Student: The target is prefoldin subunit alpha from a Candidatus Lokiarchaeota archaeon: MDNSNPAQGTDPQALQNEYARIAVSLRQLEEQMNAIESQLGMISNNIEMYEIAKKTVENIKDLEEGAEVLFPIGDIVLAKAKILDPKNFIVNIGADISMEKDAQGAIAYLDKNIELLNNTIVQIQEEAKKVIQQIQMLEGRKNEIARSLGGPQVPSG

The starting nanobody, numbered sequentially, is: QVQLVESGGGLVQPGGSLRLSCAASGSNALIFEMGWYRQAPGEQRESVASMISSTIANYADSVKGRFTISRDNAKNTVALQMNSLKPEDTAVYYCHAEGISSYRLVDYWGQGTQVTVSS

In silico complex, binder last:
Amino acid sequence: MDNSNPAQGTDPQALQNEYARIAVSLRQLEEQMNAIESQLGMISNNIEMYEIAKKTVENIKDLEEGAEVLFPIGDIVLAKAKILDPKNFIVNIGADISMEKDAQGAIAYLDKNIELLNNTIVQIQEEAKKVIQQIQMLEGRKNEIARSLGGPQVPSG
Amino acid sequence: QVQLVESGGGLVQPGGSLRLSCAASGSNALIFEMGWYRQAPGEQRESVASMISSTIANYADSVKGRFTISRDNAKNTVALQMNSLKPEDTAVYYCHAEGISSYRLVDYWGQGTQVTVSS
């Protein structure tokens, strides 16, 4: 990258070359941001799923044996069902392994997983902020070069 | 565009309770954090409580044990249950959200709701 300062009599061609290089870098950073946003979206959806599961366990634990509930089939259809055992839950703990836990145990497992995902989302959010700062810095330099060259005669890019 | 709409403010006696609610509406925005700030006349706006996602809550020391923040993930709403209210809690309360839109970090602010604690 050309390190020339426009205030010091920099060659207009060198400024135009720097402007073009910045445009390429900005496109690359924007693609990185798209990937970060997708990753954050997926993690947020997982957290939401665990929170819904936690709330459902909390609601079921206070029901009587045989209480009528609605069992969802996809997004649109509901079947009537009865809860056989509102005090004990089968929890999938990974690798196709499941354990029986009471409500407190199931909620604790869900809370642990939510905490781990929240820690991951914080780390990715910090990465996103750094990339956004780079985008803002390059946009600022791009605008500075455009002003030095009198506006739209700088190469597009 | 994300818009924040607050509700639940009002006048209450010392020791009373209020519940503030805030709904985020809009499309194409990823919201990281939602929370509440307040501003008393002649003072700077200060953080009261915030939540990342729906489980990690942070509170100002002056409200710990009295206020409880909660978030409804399905509706992108946040609520602040304010108990044992004191005159020093009198302020305009603002809903706040932080997220990403169009490759930028964006802070969203509601218009504010007045909370007055007085005899």

Tutor: Every structure here, and every gain, loss or tie in binding, is a computational estimate rather than a measurement.

Student: Is mutating the binder's serine 53 to glycine predicted to disrupt association?

Tutor: Yes, it is. In CDR2, Ser53 only grazes the target's Ile47 and Asn118, and the glycine variant has no reliable placement. Such light contacts hardly explain the loss. The starting design remains the parent.

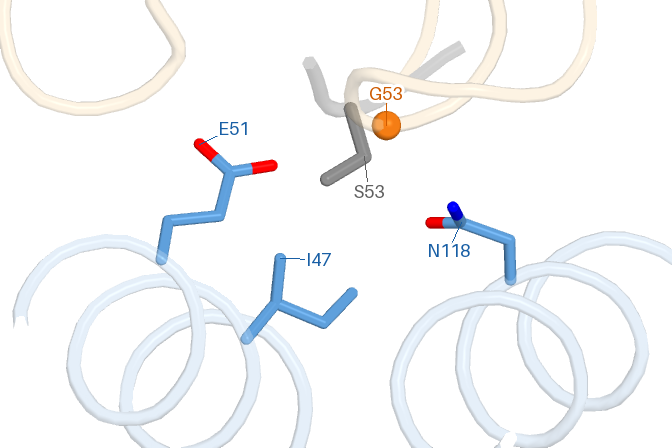
Serine 53 to glycine near the target's Ile47, Glu51 and Asn118, with the old side chain gray, the new orange and target residues blue. Dashes in these pictures mark polar contacts in a single prediction; the text counts only contacts that most of the models share.

Student: Is predicted binding preserved, improved or reduced after phenylalanine 32 to leucine with glycine 99 to alanine?

Tutor: Greatly improved, making this the parent. In CDR1, Phe32 rests against the target's Leu40 and Gln125. Leu32 leaves Leu40 but packs against Gln125 and hydrogen-bonds to it through the backbone. Position 99, in CDR3, has no lasting contact either way, while the binder's Ser53 gains a hydrogen bond to the target's Asn118. Leucine may fit better, or alanine may steady the loop; the trial cannot separate them.

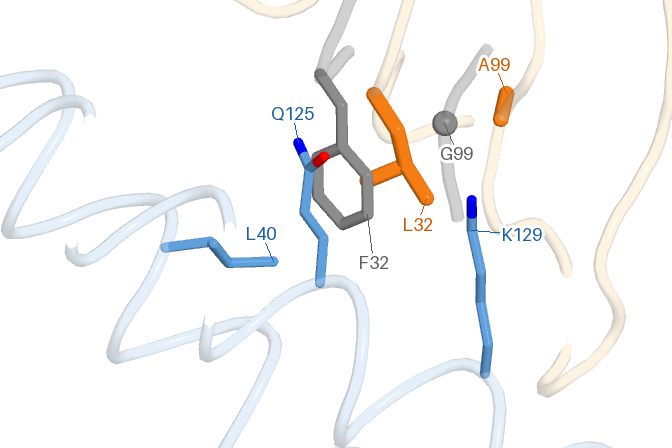
Phenylalanine 32 to leucine and glycine 99 to alanine, with the target's Leu40, Gln125 and Lys129.

Student: Should leucine 32 to glutamate with serine 53 to arginine improve binding, or be a liability?

Tutor: The pair is a severe predicted liability. The parent's hydrogen bonds to the target's Gln125 and Asn118 give way to an uncertain arrangement. Burying either new charge could be costly.

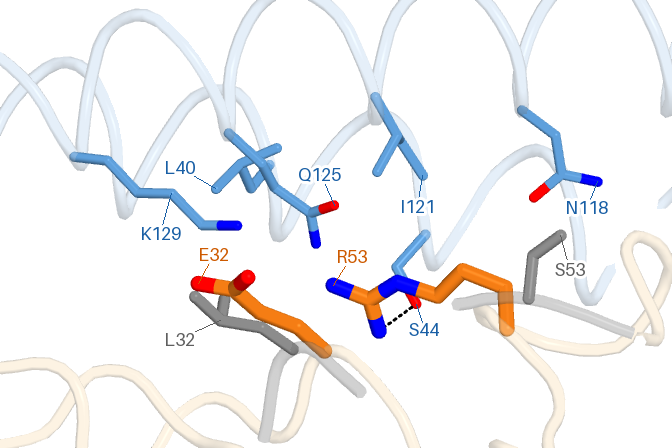
Leucine 32 to glutamate and serine 53 to arginine, with target residues including Asn118 and Gln125.

Student: Pick the word for predicted binding with serine 53 to glycine on the current parent: stronger or weaker?

Tutor: Stronger, and it is carried forward. Gly53 gives up serine's hydrogen bond and merely brushes the target's Asn118 and Ile121, but the binder's Ser54 now bonds to Asn118 through both backbone and side chain. Glycine may let the loop settle closer. The same mutation hurts the starting design, so its value apparently depends on the changes at 32 and 99.

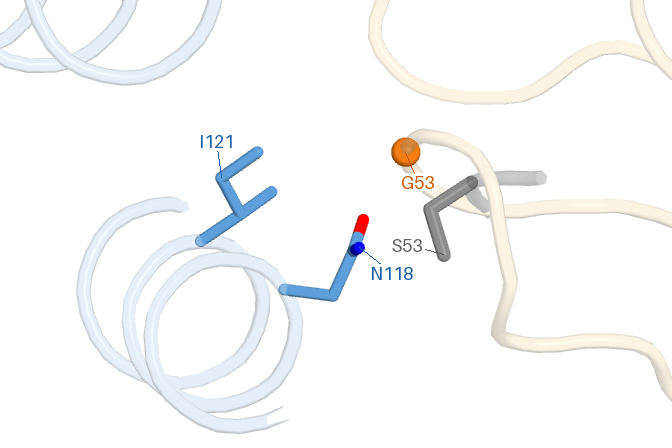
Serine 53 to glycine beside the target's Asn118 and Ile121.

Student: Would you expect leucine 30 to glycine with isoleucine 100 to tyrosine to loosen the binder's hold?

Tutor: Yes, the predicted hold loosens sharply, with no dependable pose. In the parent, CDR1's Leu30 lies against the target's Glu37 and Leu40, and CDR3's Ile100 against Met33 and Ile132. Glycine removes packing surface and tyrosine may crowd its site; either could be responsible.

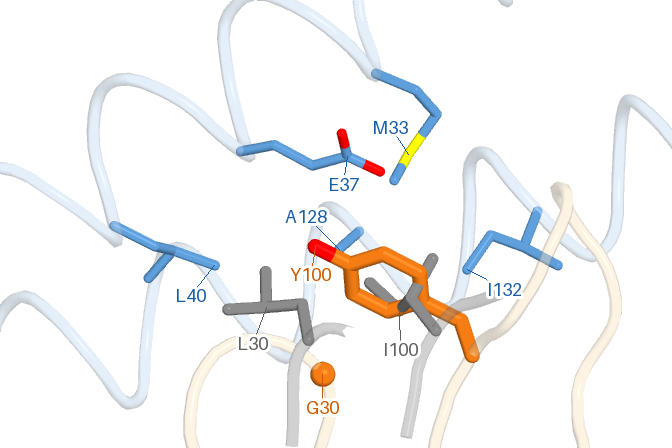
Leucine 30 to glycine and isoleucine 100 to tyrosine, with the target's Met33, Glu37, Leu40 and Ile132.

Student: Does tyrosine 103 to arginine disrupt the modelled association?

Tutor: Yes, badly. Tyr103, in CDR3, packs against the target's Glu30, Met33 and Asn34 and hydrogen-bonds to Asn34. Arginine trades this for a salt bridge to Glu30, apparently a poor substitute for the ring's broad contact.

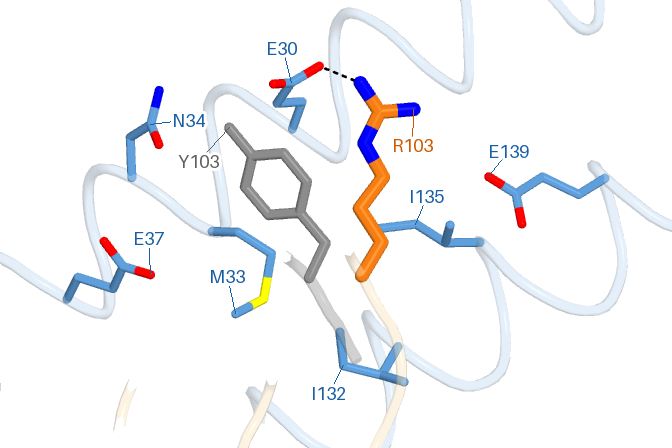
Tyrosine 103 to arginine, with target residues including Glu30, Met33 and Asn34.

Student: With tyrosine 103 to leucine, is predicted binding preserved, improved or reduced?

Tutor: Much reduced. Leucine still touches the target's Glu30 and Met33 but loses both the packing and the hydrogen bond at Asn34. Hydrophobicity alone seems insufficient here.

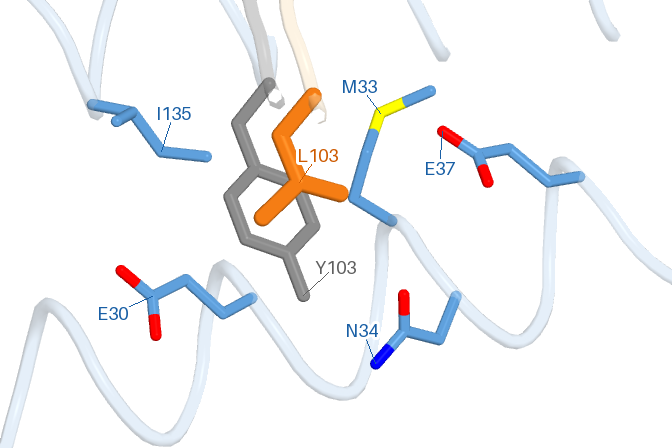
Tyrosine 103 to leucine near the target's Glu30, Met33 and Asn34.

Student: Is glycine 53 to leucine an expected improvement or a liability?

Tutor: A liability for predicted binding. Leucine packs against the target's Ile121, which glycine only skims, and the binder's Ile100 picks up Glu37. However, the binder's Ile52 loses its packing with Val122, and Ser54 its backbone bond to Asn118. The added bulk probably displaces CDR2.

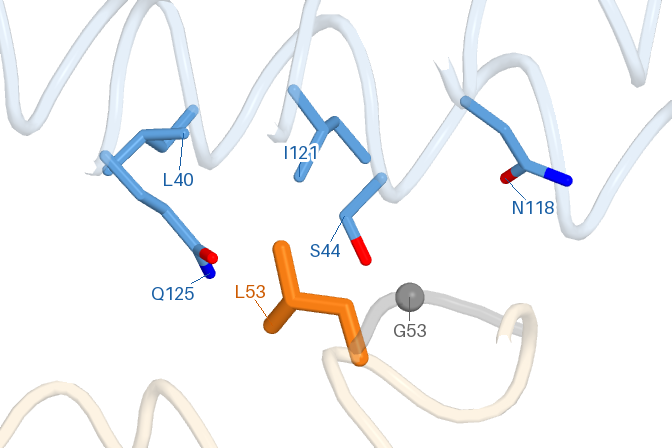
Glycine 53 to leucine, with target residues including Asn118 and Ile121.

Student: Stronger or weaker in the prediction: leucine 32 to tryptophan with leucine 105 to glutamine?

Tutor: Far weaker, with no trustworthy placement. The parent's Leu32 meets the target's Gln125, while Leu105, in CDR3, covers Lys129 and Ile132. Tryptophan may be too large, or glutamine too polar for the surface of Ile132.

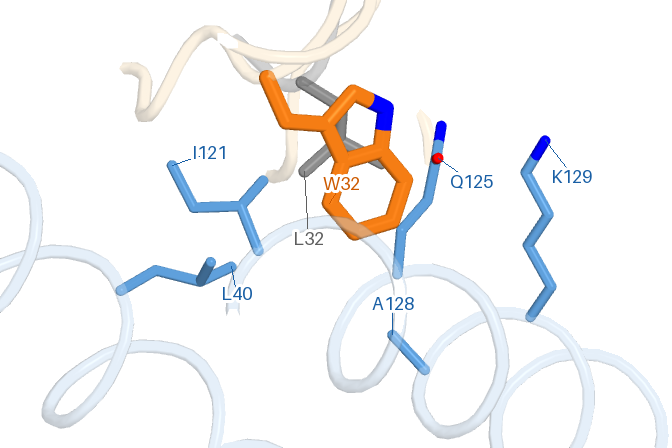
Leucine 32 to tryptophan, with target residues including Leu40, Gln125 and Lys129.

Student: Would you expect leucine 30 to isoleucine with isoleucine 52 to valine to loosen the hold?

Tutor: Yes, it loosens in the model. Ile30 keeps the target's Glu37 but loses Leu40, while Val52, in CDR2, meets Val122 as isoleucine does. The lost contact is the visible difference, but that does not establish it as the cause.

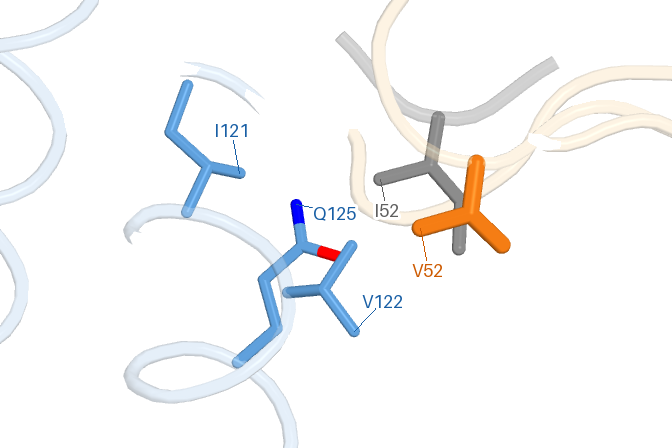
Isoleucine 52 to valine near the target's Ile121, Val122 and Gln125.

Student: Is leucine 30 to threonine predicted to disrupt association?

Tutor: No, it promotes association, and this becomes the parent. Threonine also loses the target's Leu40, but it packs against Glu37 and adds a hydrogen bond to it. The binder's Ile100 gains Glu37 too, while Ile52 eases away from Val122. A hydroxyl suits a carboxylate neighbor, which plausibly outweighs the lost packing.

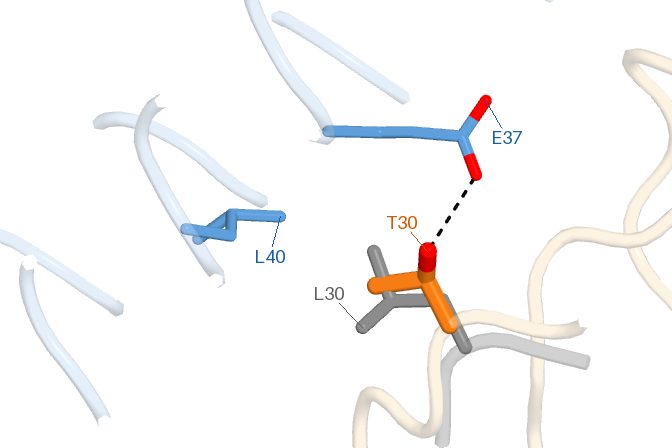
Leucine 30 to threonine beside the target's Glu37 and Leu40.

Student: Following leucine 32 to tyrosine with isoleucine 56 to histidine, is modelled binding preserved, improved or reduced?

Tutor: Heavily reduced, and the binder's position becomes uncertain. In the parent, Leu32 engages the target's Gln125, and Ile56, in CDR2, leans on Asn118. Either ring might fit poorly where a branched aliphatic side chain sits.

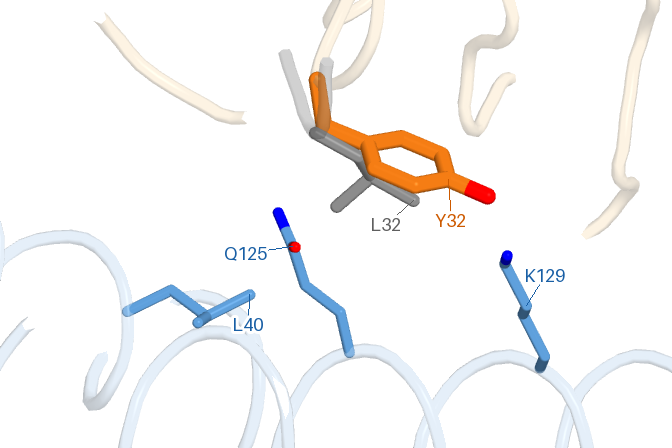
Leucine 32 to tyrosine near the target's Leu40, Gln125 and Lys129.

Student: Do isoleucine 52 to leucine and isoleucine 100 to tyrosine improve predicted binding, or are they a liability?

Tutor: Together they are a major liability, yielding no convincing complex. Ile52 only skirts the target's Asn118, Ile121, Val122 and Gln125, whereas Ile100 packs against Met33, Glu37 and Ile132. Tyr100 has now appeared in both this pair and an earlier unfavorable one, which casts suspicion on it without isolating it.

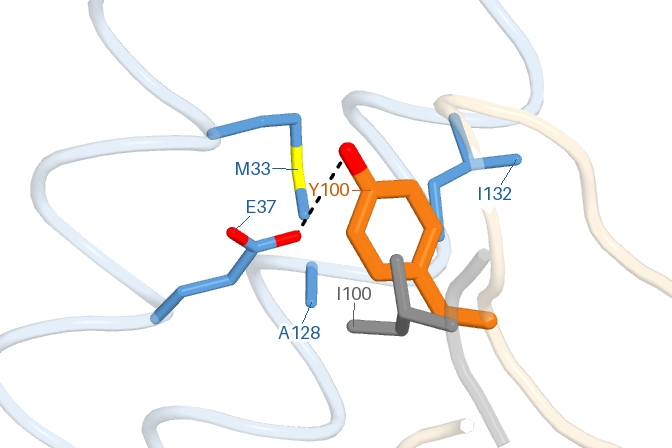
Isoleucine 100 to tyrosine among the target's Met33, Glu37, Ala128 and Ile132.

Student: For isoleucine 56 to lysine with glutamate 98 to aspartate, is expected binding stronger or weaker?

Tutor: Much weaker by prediction, without a settled pose. The parent's Ile56 contacts the target's Asn118, and Glu98, in CDR3, forms a salt bridge with Lys129. Aspartate keeps the charge but may fall short, and lysine may pack less well than isoleucine. Their shares are unknown.

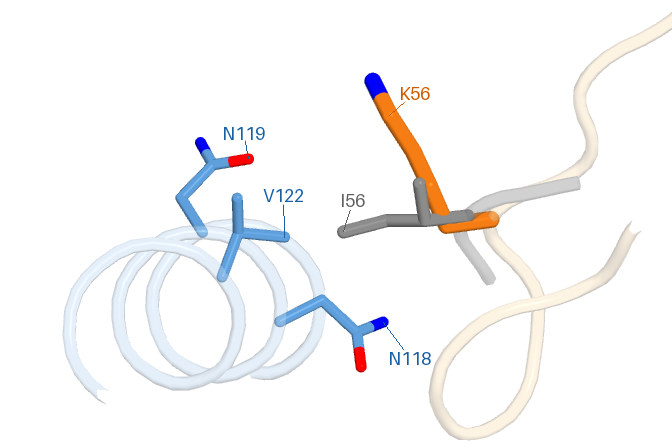
Isoleucine 56 to lysine near the target's Asn118, Asn119 and Val122.

Student: Would you expect tyrosine 103 to lysine to loosen the hold?

Tutor: Yes, the computed hold is far looser. Lysine keeps the target's Met33 and the hydrogen bond to Asn34, and adds a salt bridge to Glu37. But it loses the packing against Glu30, Asn34 and Ile135, which tyrosine also reaches in this parent. The binder's Thr30 stops packing against Glu37, though Ile52 regains Val122. Alongside arginine and leucine, this suggests the site needs the ring's breadth as well as a polar tip.

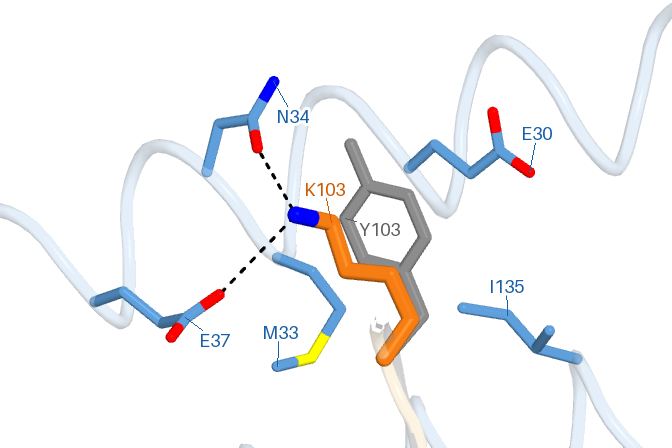
Tyrosine 103 to lysine with the target's Glu30, Met33, Asn34, Glu37 and Ile135.

Student: Does isoleucine 56 to tyrosine with tyrosine 103 to asparagine disrupt predicted association?

Tutor: Yes, severely, and no clear binding arrangement emerges. Asparagine is probably too small to cover tyrosine's patch around the target's Met33 and Asn34, consistent with the other replacements at 103. Swapping Ile56 for a ring beside the target's Asn118 may also contribute.

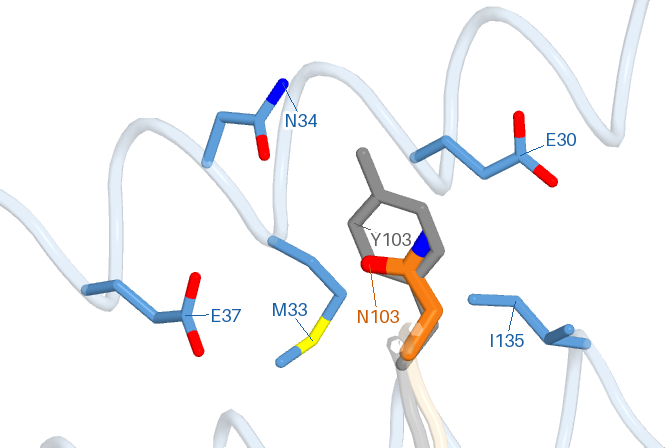
Tyrosine 103 to asparagine, with target residues including Met33, Asn34 and Ile135.

Student: Is computed binding preserved, improved or reduced by isoleucine 100 to lysine?

Tutor: Greatly reduced, and the variant cannot be placed with confidence. Ile100 sits against the target's Met33, Glu37 and Ile132. Although Glu37 offers an opposite charge, the other partners are hydrophobic and probably favor isoleucine's compact, uncharged shape.

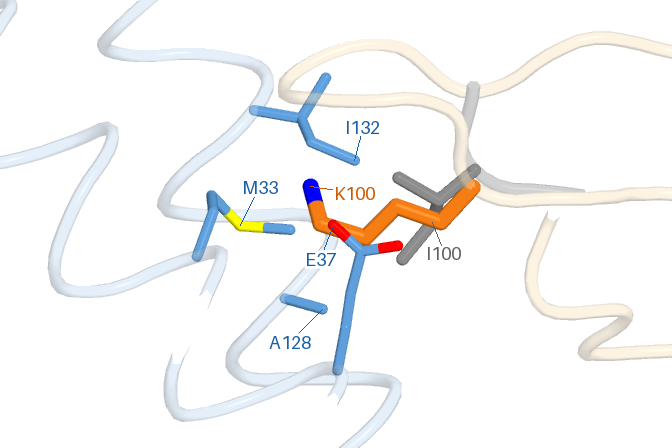
Isoleucine 100 to lysine, overlaid on the parent's pose, with the target's Met33, Glu37, Ala128 and Ile132.

Student: Should serine 101 to arginine improve binding, or be a liability?

Tutor: Neither; it is predicted to be about neutral, so the parent stays. Neither residue at this CDR3 position makes sustained contact with the target, which probably explains why the bulk and charge are tolerated.

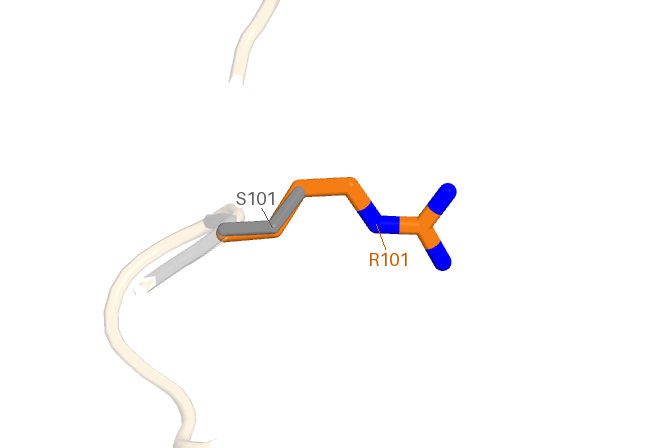
Serine 101 to arginine, with no target residue close enough to show.

Student: Which design is best overall?

Tutor: The one combining leucine 30 to threonine, phenylalanine 32 to leucine, serine 53 to glycine and glycine 99 to alanine. It is predicted to bind far better than the starting design, with a confidently modelled interface.

Its sequence is: QVQLVESGGGLVQPGGSLRLSCAASGSNATILEMGWYRQAPGEQRESVASMIGSTIANYADSVKGRFTISRDNAKNTVALQMNSLKPEDTAVYYCHAEAISSYRLVDYWGQGTQVTVSS

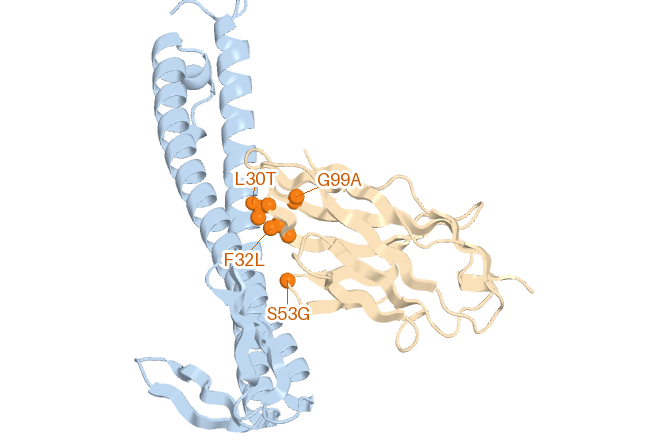
The final complex, with the target pale blue, the binder pale orange and side chains that differ from the start as orange spheres.

Student: What does this target want from a binder?

Tutor: The predictions favor close packing against its helices, supported by well-placed polar groups. In the binder's CDR3, they favor tyrosine at 103, covering the target's Glu30, Met33, Asn34 and Ile135 and bonding to Asn34, and isoleucine at 100, against Met33, Glu37 and Ile132. The binder's Leu105 packs against Lys129 and Ile132, while Glu98 and Arg104 pair with the target's Lys129 and Glu139, though none of these is tested alone.

In CDR1, they favor a small hydrogen-bonding side chain at 30 for the target's Glu37, and leucine at 32, introduced with Ala99, against Gln125. With Leu32 and Ala99 present, they favor glycine at 53. The binder's Ser54, Thr55 and Ile56 then gather around the target's Asn118, with Ser54 also bonding to Glu51.

They argue against bulk at 53, lysine at 100, and giving up the ring at 103, even for a salt bridge. Rings at 32, 56 and 100 also look unfavorable, although that evidence comes only from paired mutations.